# A nanobody at the edge of a BON domain

The starting design was a nanobody of 125 residues, modelled against a bacterial BON domain-containing protein. Its CDR3 loop lay along a strand of the target and reached over to the neighbouring helical surface, while CDR1 and CDR2 gathered near the start of that strand.

Target sequence: MVAPGAVEVFGRVQEALRKTGLASLRDLQVQESEEVVVVSGSVPSFYCKQVAQETVVAAASGRRIVIQITVEPPLASLPIPNER

Starting nanobody: EVQLVESGGGLVQPGGSLRLSCAASGFTGRLFAAAWFRQAPGKEREGVSGIDLDDGKTYYADSVKGRFTISSDNAKNTVYLQMNSLRPEDTAVYYCARKGFVTEDLLQPDDYSYWGKGTLVTVSS

Co-folded model of the target and the binder:
């Protein structure tokens, strides 16, 4: 258990991203404080980016949210229509 | 229920000015970014100007820098676009948008979840 009262970089946002079932969202980097959530990394599609953004907004509980997610399609994936 | 209502559009001669307003209501969470987009007939919607509502930092498309100014009145939940030195190519429906997070580029329309219905600006002699 993490000590009470300490500012931690884990929490509700990272868990919410993990629960989406999208593997790329599990690998995003999340920094959480009492005032700010910063999410960074890459995802393979605009759909994944949109799901990540919606998930982070829902879980951040009123904190300021900074999102630095890029879309980098994998070279080996077959094209399947995504949102963009 | 979230509503964004634009006003201030109209017909103006080249070189003239208009001030657009966007009033927001019905939000239960924090909205950290607002922007103005525009769409001319036959064109894709493009970013015009954006503002970080927390720190006040502003962003402008190159085509409007020096002519347009975005501002906010957080107490009134209202964002403004002052448009000066208007040109015929500024003719479009102008939309305001808001989102609950900030990004490096506030002018990406796909990032925005809340949109107004738009207000028409026509610049014609």
């Amino acid at each position: 258990m993490v000590a009470p009262g300490a500012v931690e970089v884990f929490g509700r946002v990272q868990e919410a991203l993990r629960k989406t079932g999208l593997a790329s969202l599990r690998d995003l980097q999340v920094q959480e404080s009492e005032e700010v959530v910063v999410v960074s990394g890459s995802v393979p599609s605009f759909y994944c980016k949109q799901v990540a953004q919606e998930t982070v907004v829902a879980a951040a509980s009123g904190r300021r949210i900074v999102i630095q997610i890029t879309v980098e399609p994998p070279l080996a994936s077959l094209p399947i229509p995504n949102e963009r | 229920e979230v509503q964004l209502v634009e006003s201030g559009g109209g017909l103006v001669q080249p070189g003239g000015s208009l001030r657009l307003s966007c009033a927001a209501s019905g939000f239960t969470g924090r909205l950290f970014a607002a922007a103005w987009f525009r769409q001319a007939p036959g064109k894709e919607r493009e970013g015009v100007s954006g503002i970080d509502l927390d720190d006040g930092k502003t962003y402008y498309a190159d085509s409007v820098k020096g002519r347009f100014t975005i501002s906010s009145d957080n107490a009134k939940n209202t964002v403004y676009l002052q448009m000066n030195s208007l040109r015929p190519e500024d003719t479009a429906v102008y939309y305001c948008a808001r989102k609950g997070f900030v990004t490096e580029d506030l002018l990406q329309p796909d990032d925005y979840s809340y949109w107004g219905k738009g207000t028409l600006v026509t610049v014609s002699s």

Residues are numbered sequentially along each chain, without an antibody numbering scheme. All structures and outcomes here were computed, not measured in experiments.

In CDR3, Val102 formed backbone hydrogen bonds with the target's Ile65 and Ile67, with Phe101 and Thr103 packing on either side, and Asp111 made a salt bridge to the target's Lys49. The target's Arg64 was met by Phe32 of CDR1 and by Asp52, Asp54 and Asp55 of CDR2. Each mutant was built on, and compared with, the best design so far, called the working design.

## Around Arg64 and along the target's strand

The first swap, Phe32Tyr, added a hydroxyl to the ring that rested on the target's Arg63 and Arg64. The mutant was predicted to bind more weakly. Tyrosine kept that packing and gained a hydrogen bond to the backbone of Arg64. A hydroxyl must shed water to enter an interface, and the new bond may not have repaid that cost.

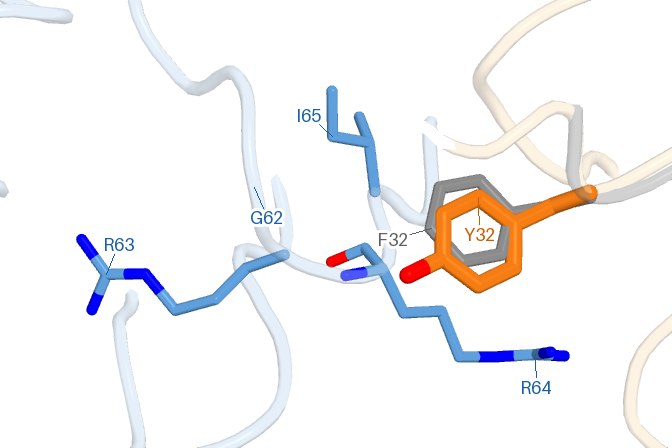
Phe32Tyr beside the target's Arg63 and Arg64, with the old side chain in gray, the new one in orange and target residues in blue. Only one of the repeated predictions is pictured each time, with dashes for its possible hydrogen bonds; the text follows the consensus of the predictions, so the two can differ.

Leu31Phe+Phe101Tyr+Val102Thr came next. Leu31 had no steady contact, Phe101 lay against the target's Gln53, Val57, Ile65 and Ile67, and Val102 touched the target's Val66 while pairing with the strand. Predicted binding was far weaker, and the model could not place the nanobody reliably. Adding hydroxyls at adjacent hydrophobic positions may have been costly, but this mutant could not separate the three swaps.

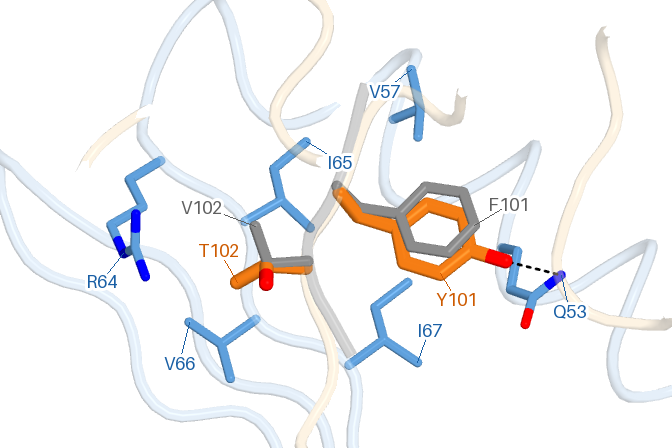
Phe101Tyr and Val102Thr with the target's Gln53, Val57 and Arg64 to Ile67.

Phe101Ile+Asp110Glu replaced the ring between the target's helix and strand, and lengthened an acid that had no regular partner. This mutant was predicted to bind much more weakly. No dependable pose emerged. Suspicion fell on position 101, since it was the one in contact with the target.

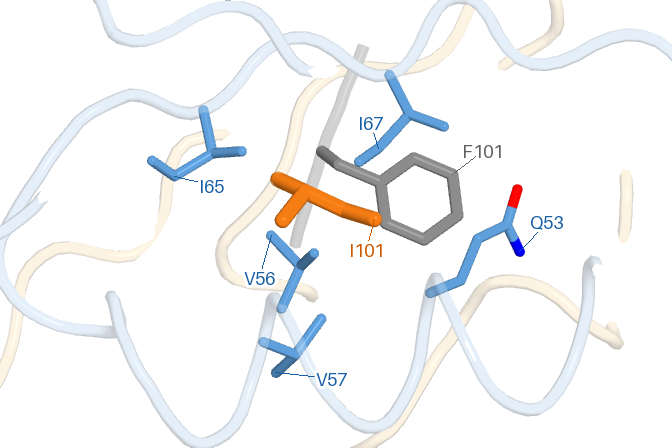
Phe101Ile among the target's Gln53, Val57, Ile65 and Ile67.

Asp52Gln+Val102Asn+Asp111Asn altered the strand-pairing valine and the acids that bridged to the target's Arg64 and Lys49. The prediction was for far weaker binding, with the nanobody's position left uncertain. Removing two negative charges and a hydrophobic side chain offered several plausible causes, none of them isolated.

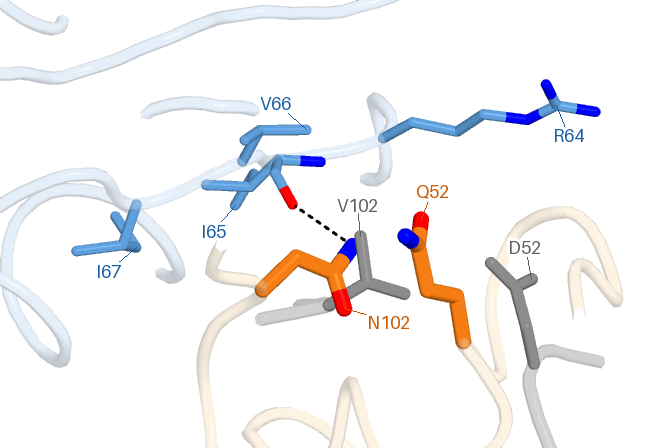
Val102Asn and Asp52Gln near the target's Arg64 to Ile67.

In Phe101Pro+Asp110Glu, proline took the place of the ring on the target's Val57 and Ile65, alongside the same swap at the non-contacting Asp110. Expected binding fell sharply, and no convincing complex formed. Proline has little reach and restricts the backbone, so it may have both emptied the ring's site and distorted the adjacent strand pairing.

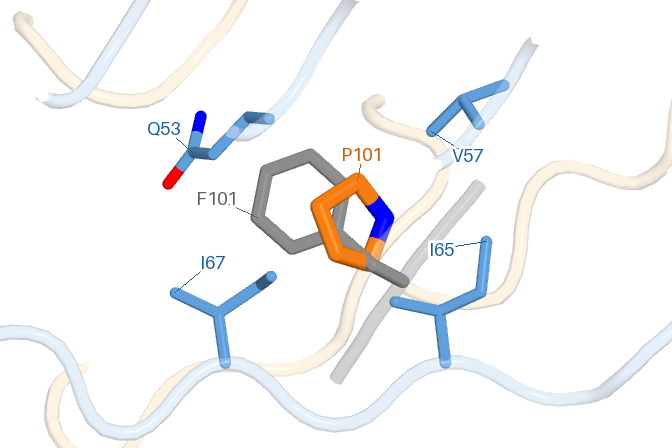
Phe101Pro facing the target's Gln53, Val57, Ile65 and Ile67.

## The Gly62 loop and the face between helix and strand

Arg30Tyr changed a CDR1 residue that only grazed the target's Gly62. The nanobody was predicted to bind far more weakly and no longer settled into a trustworthy pose. So faint a contact did not explain so large an effect, though arginine may have helped to shape CDR1.

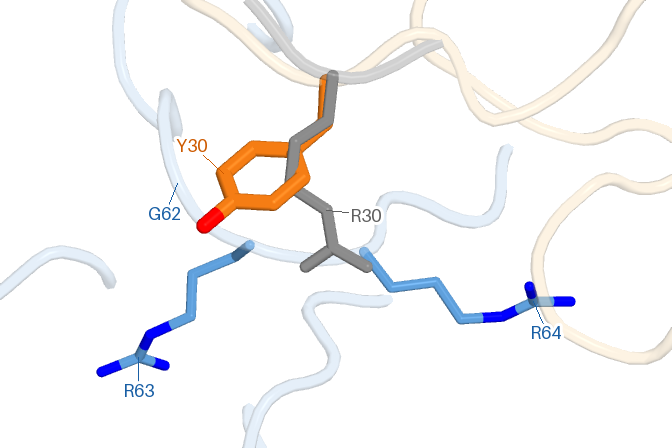
Arg30Tyr near the target's Gly62, Arg63 and Arg64.

Asp55Pro+Val102Thr+Thr103Trp involved an acid paired with the target's Arg64, the valine on its Val66 and the threonine on its Ile67. Much weaker binding was predicted, without a reliable placement. The lost charge, a stiffened CDR2, the added polarity at 102 or the bulk of tryptophan could each have contributed.

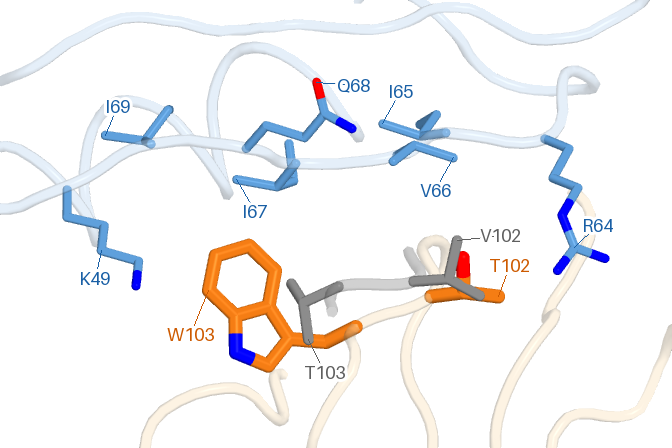
Val102Thr and Thr103Trp along the target's Arg64 to Ile69, with its Lys49 also drawn.

Phe101Ile was then tested alone, at the site lined by the target's Gln53, Val57, Ile65 and Ile67. It too was predicted to bind far more weakly, and the pose was again uncertain. This swap was therefore enough to do the damage without Asp110Glu. Hydrophobicity alone seemed insufficient here, perhaps because a short, branched side chain could not span the surface covered by a flat ring.

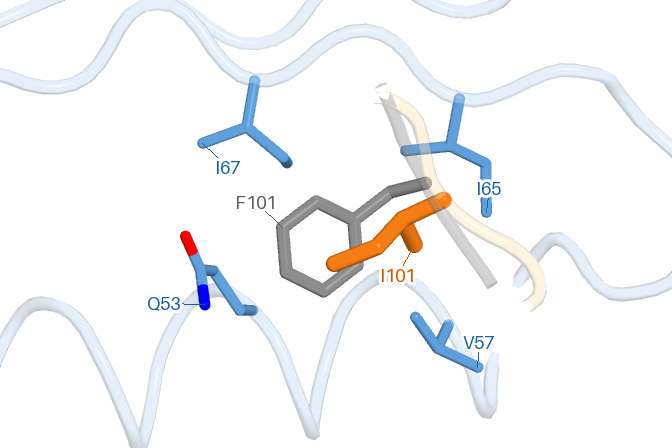
Phe101Ile on its own, with the target's Gln53, Val57, Ile65 and Ile67.

Phe101Tyr, also alone, added a hydroxyl to the ring at that same site. The mutant was predicted to bind more weakly, though the loss was smaller than with isoleucine. Tyrosine preserved the packing and formed a hydrogen bond to the target's Gln53. The ring's shape probably maintained the pose, while its polar tip suited the largely nonpolar surroundings less well. The larger loss in the earlier Phe101Tyr triple evidently involved the accompanying swaps.

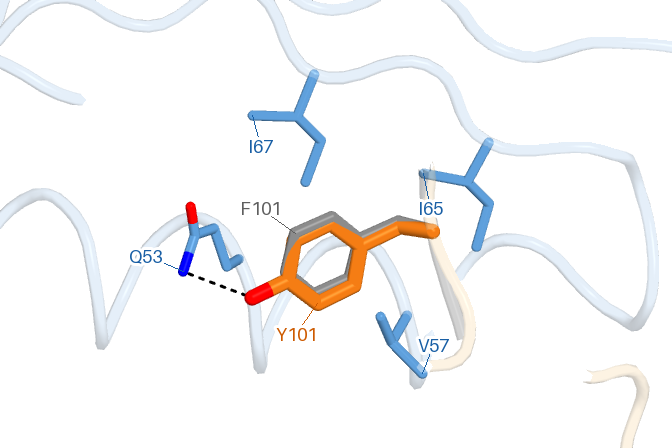
Phe101Tyr with the target's Gln53, Val57, Ile65 and Ile67.

## CDR1 and the flanks of CDR3

Phe32Leu+Glu104Asp trimmed the side chain on the target's Arg63 and Arg64 and shortened a CDR3 acid with no lasting contact. The pair was predicted to bind more tightly and became the working design. Leu32 now rested on the target's Arg64 and Ile65, and Asp104 brushed its Gln68. Leucine may have found a better hydrophobic partner in Ile65, although the two swaps shared the credit.

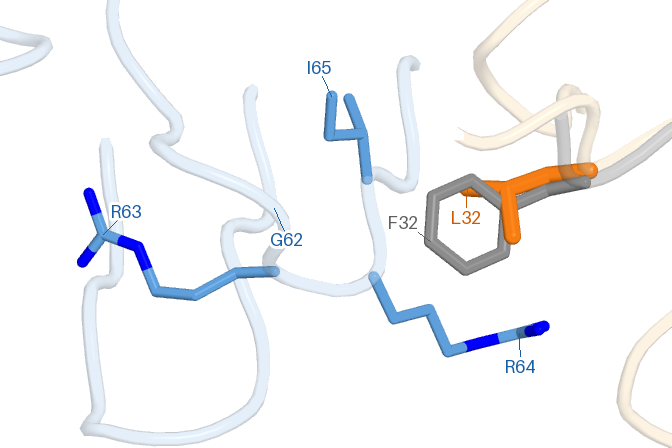
Phe32Leu beside the target's Gly62 to Ile65.

Leu31Phe+Leu32Phe put rings at position 31, which made no steady contact, and at position 32, where leucine lay on the target's Arg64 and Ile65. Binding was predicted to weaken. Phe31 found no partner, Phe32 returned to Arg63 and Arg64, and the nanobody's Arg30 lost the packing it had made against the target's Gly62 in the working design. Giving up the Ile65 contact was one possible cause.

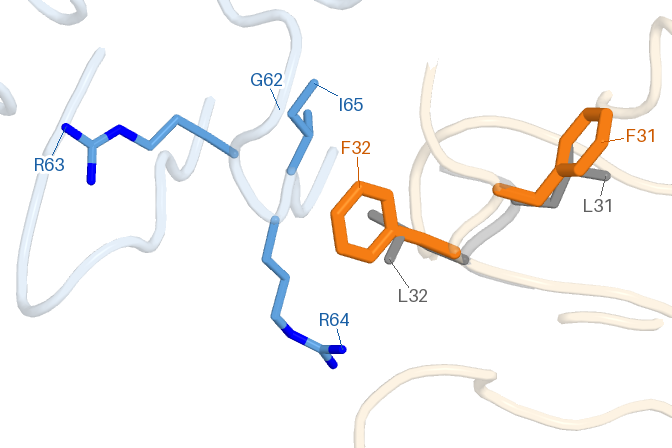
Leu32Phe and Leu31Phe near the target's Gly62 to Ile65.

Val102Gln changed only the residue that sat on the target's Val66 and hydrogen-bonded to its Ile65 and Ile67. The mutant was predicted to bind much more weakly, with no credible pose. Although those bonds belonged to the backbone, the side chain clearly mattered. Valine favors an extended strand and offers a compact nonpolar surface, and flexible, polar glutamine probably did both jobs less well.

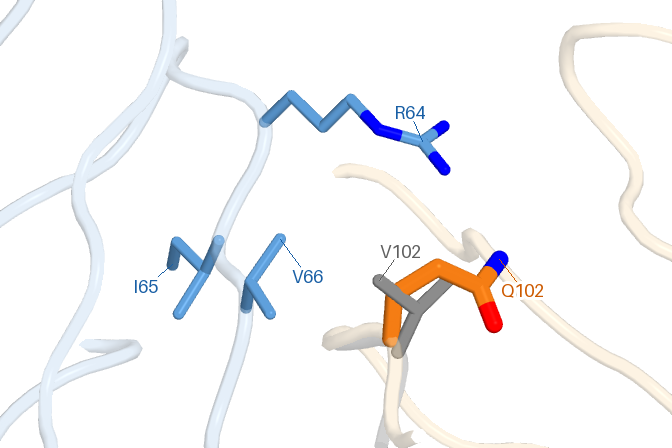
Val102Gln next to the target's Arg64, Ile65 and Val66.

Phe101Leu+Asp104Gly exchanged the ring between the target's helix and strand for leucine, and removed the side chain that skimmed its Gln68. Predicted binding dropped steeply, and the complex could not be modelled with confidence. The result fitted a need for a ring at 101, but glycine could also have loosened CDR3.

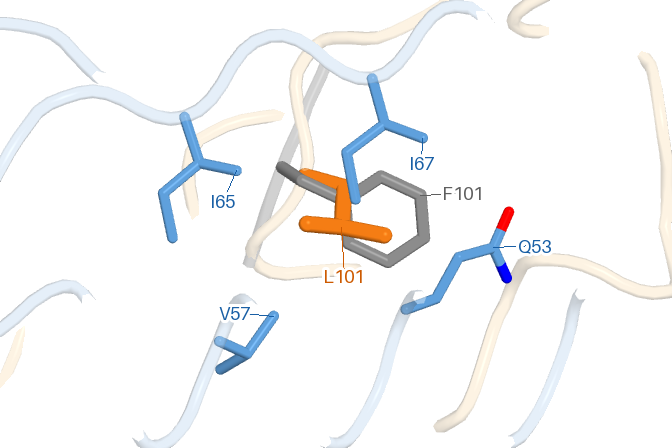
Phe101Leu, laid onto the earlier design's pose, with the target's Gln53, Val57, Ile65 and Ile67.

Arg30Gln+Asp110Ser neutralized two charges on the rim, where Arg30 leaned on the target's Gly62 and Asp110 just reached its Phe46. This mutant was predicted to bind far more weakly. It kept a pose, in which Gln30 lightly touched the target's Gly62, Arg63 and Ile65, and Ser110 still grazed Phe46. These modest shifts did not account for the loss, although both mutants lacking Arg30 had now fared badly.

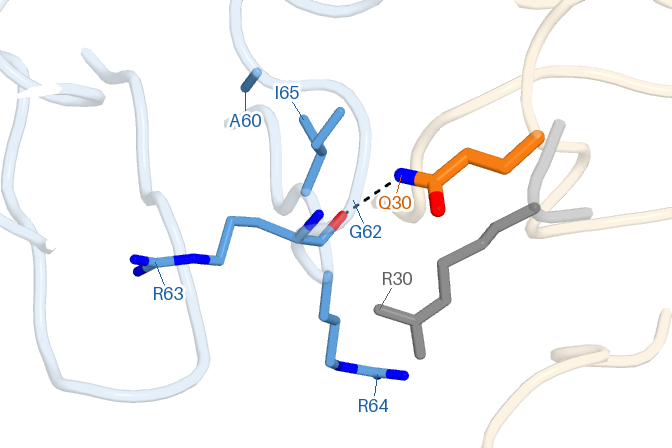
Arg30Gln near the target's Ala60 and Gly62 to Ile65.

Leu31Phe+Leu32Phe+Pro109Ala again changed the non-contacting Leu31 and the leucine on the target's Arg64 and Ile65, this time with a CDR3 proline that had no steady contact. The prediction was for weaker binding. Phe32 went back to Arg63 and Arg64, Arg30 left the target's Gly62, and neither Phe31 nor Ala109 engaged the target. Alanine thus did not rescue the pair of rings.

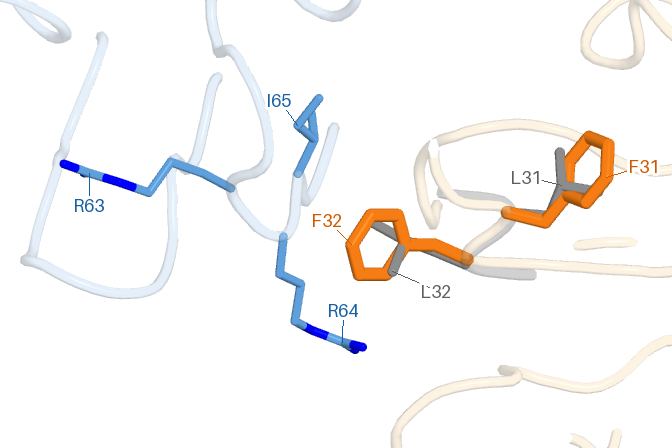
Leu32Phe and Leu31Phe with the target's Arg63, Arg64 and Ile65.

Leu31Phe by itself enlarged the non-contacting residue and left Leu32 in place. It was predicted to bind more tightly and was carried forward as the working design. Phe31 still had no regular partner, and Arg30 again lost its packing on the target's Gly62, so the contacts did not explain the gain. The ring may have steadied CDR1 from within. The comparison also pointed to Leu32Phe as the costly swap in the two mutants that added both rings.

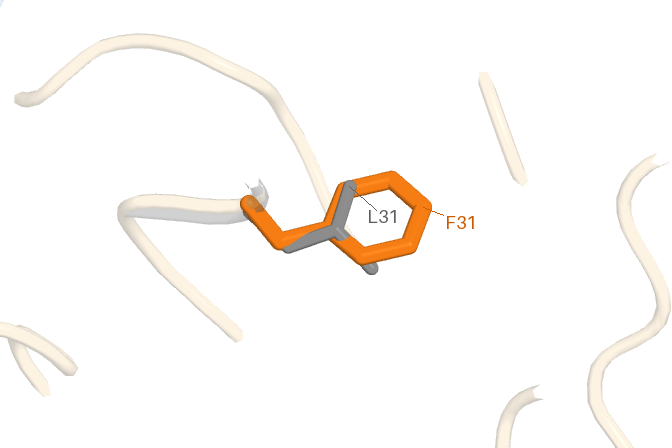
Leu31Phe, with no target residue close enough to be drawn.

## Val57 and the acids around Arg64

Leu32Phe+Gly100Gln+Pro109Ala changed the leucine on the target's Arg64 and Ile65, a glycine that faintly touched its Val57 and Ile65, and the non-contacting proline. Tighter binding was predicted, and all three swaps entered the working design. Phe32 lay on Arg63 and Arg64, Gln100 packed against Val57, and Ala109 stayed clear of the target.

This sequence differed from the earlier Leu31Phe+Leu32Phe+Pro109Ala mutant only at position 100, which singled out Gly100Gln as the swap that turned a loss into a gain. Glutamine's methylene groups probably covered a part of Val57 that glycine left open, and replacing glycine may also have stiffened the loop.

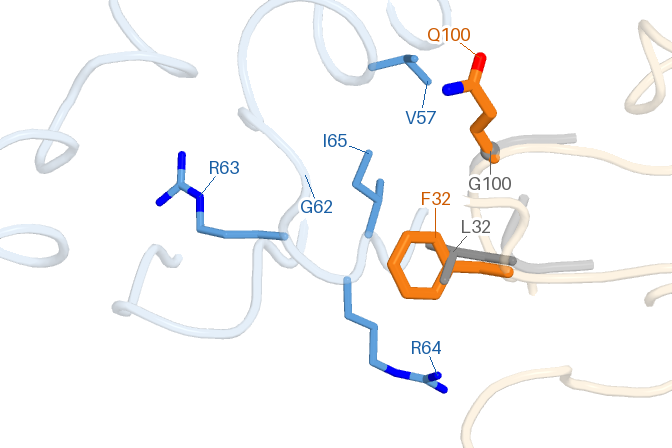
Leu32Phe and Gly100Gln with the target's Val57 and Gly62 to Ile65.

Asp52Ala+Gln100Val+Val102Leu changed an acid bridged to the target's Arg64, the glutamine on its Val57, and the strand-pairing valine, which by now touched both Arg64 and Val66. The mutant was predicted to bind much more weakly. Ala52 made no contact, while Val100 stayed on Val57. Leu102 kept the backbone bonds and the Val66 contact but no longer touched Arg64. Reduced engagement of Arg64 was a likely cause, though no single swap could be blamed.

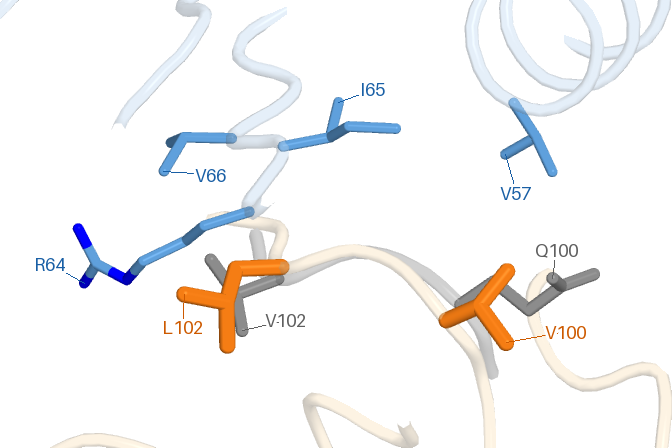
Val102Leu and Gln100Val with the target's Val57, Arg64, Ile65 and Val66.

Asp54Leu replaced another of the acids paired with the target's Arg64. Predicted binding was weaker. Leucine packed against the arginine, but nonpolar contact apparently could not make up for the salt bridge, even with the neighbouring aspartates still present.

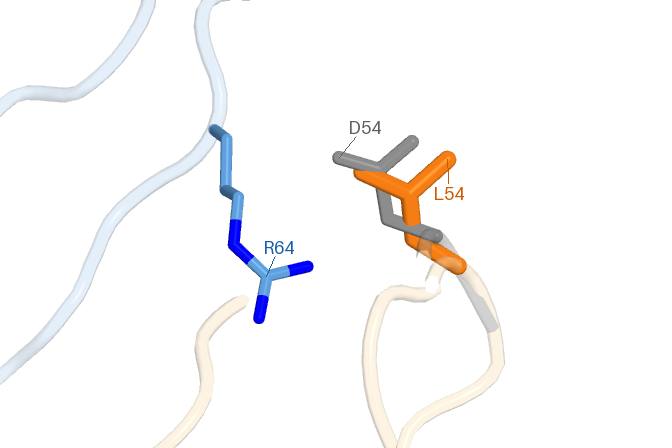
Asp54Leu beside the target's Arg64.

## What the target wants from a binder

The best design overall carried Leu31Phe+Gly100Gln+Glu104Asp+Pro109Ala relative to the start, with position 32 back at phenylalanine. It was predicted to bind far more tightly than the starting nanobody, through a confidently modelled interface in which Asp110 also packed on the target's Phe46.

Final nanobody: EVQLVESGGGLVQPGGSLRLSCAASGFTGRFFAAAWFRQAPGKEREGVSGIDLDDGKTYYADSVKGRFTISSDNAKNTVYLQMNSLRPEDTAVYYCARKQFVTDDLLQADDYSYWGKGTLVTVSS

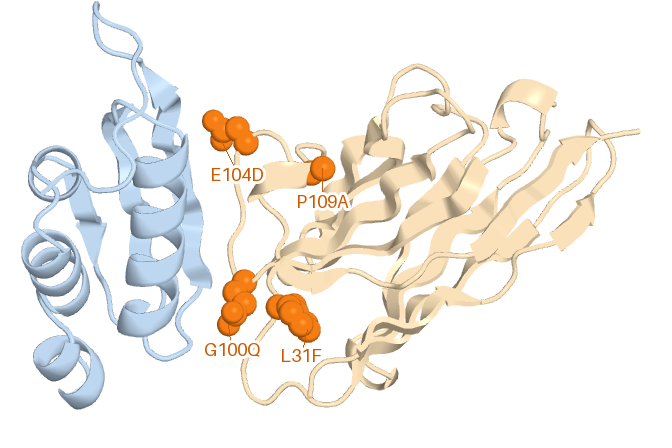
The whole final complex, with the target in pale blue, the nanobody in pale orange and the side chains that differ from the start as orange spheres.

The predictions favored a CDR3 that paired its backbone with the target's Ile65 and Ile67. That meant compact, nonpolar valine at 102, phenylalanine at 101 to span Gln53, Ile65 and Ile67, and a side chain at 100, here glutamine, to reach Val57. Thr103 completed the packing on Ile67, though it was never changed alone.

Around this core, they favored acids facing the target's positive charges: Asp52, Asp54 and Asp55 at Arg64, and Asp111 at Lys49. Only Asp54 was tested in isolation. In CDR1 they favored Arg30 and Phe31, for reasons the contacts left open, and a nonpolar residue at 32. Leucine did better there while position 100 was glycine, but was never tried with Gln100.

The predictions argued against losing the ring at 101, putting a polar side chain at 102, or trading an acid at Arg64 for hydrophobic packing. They also disfavored tyrosine at 32 and 101, where a new hydrogen bond came with weaker predicted binding each time.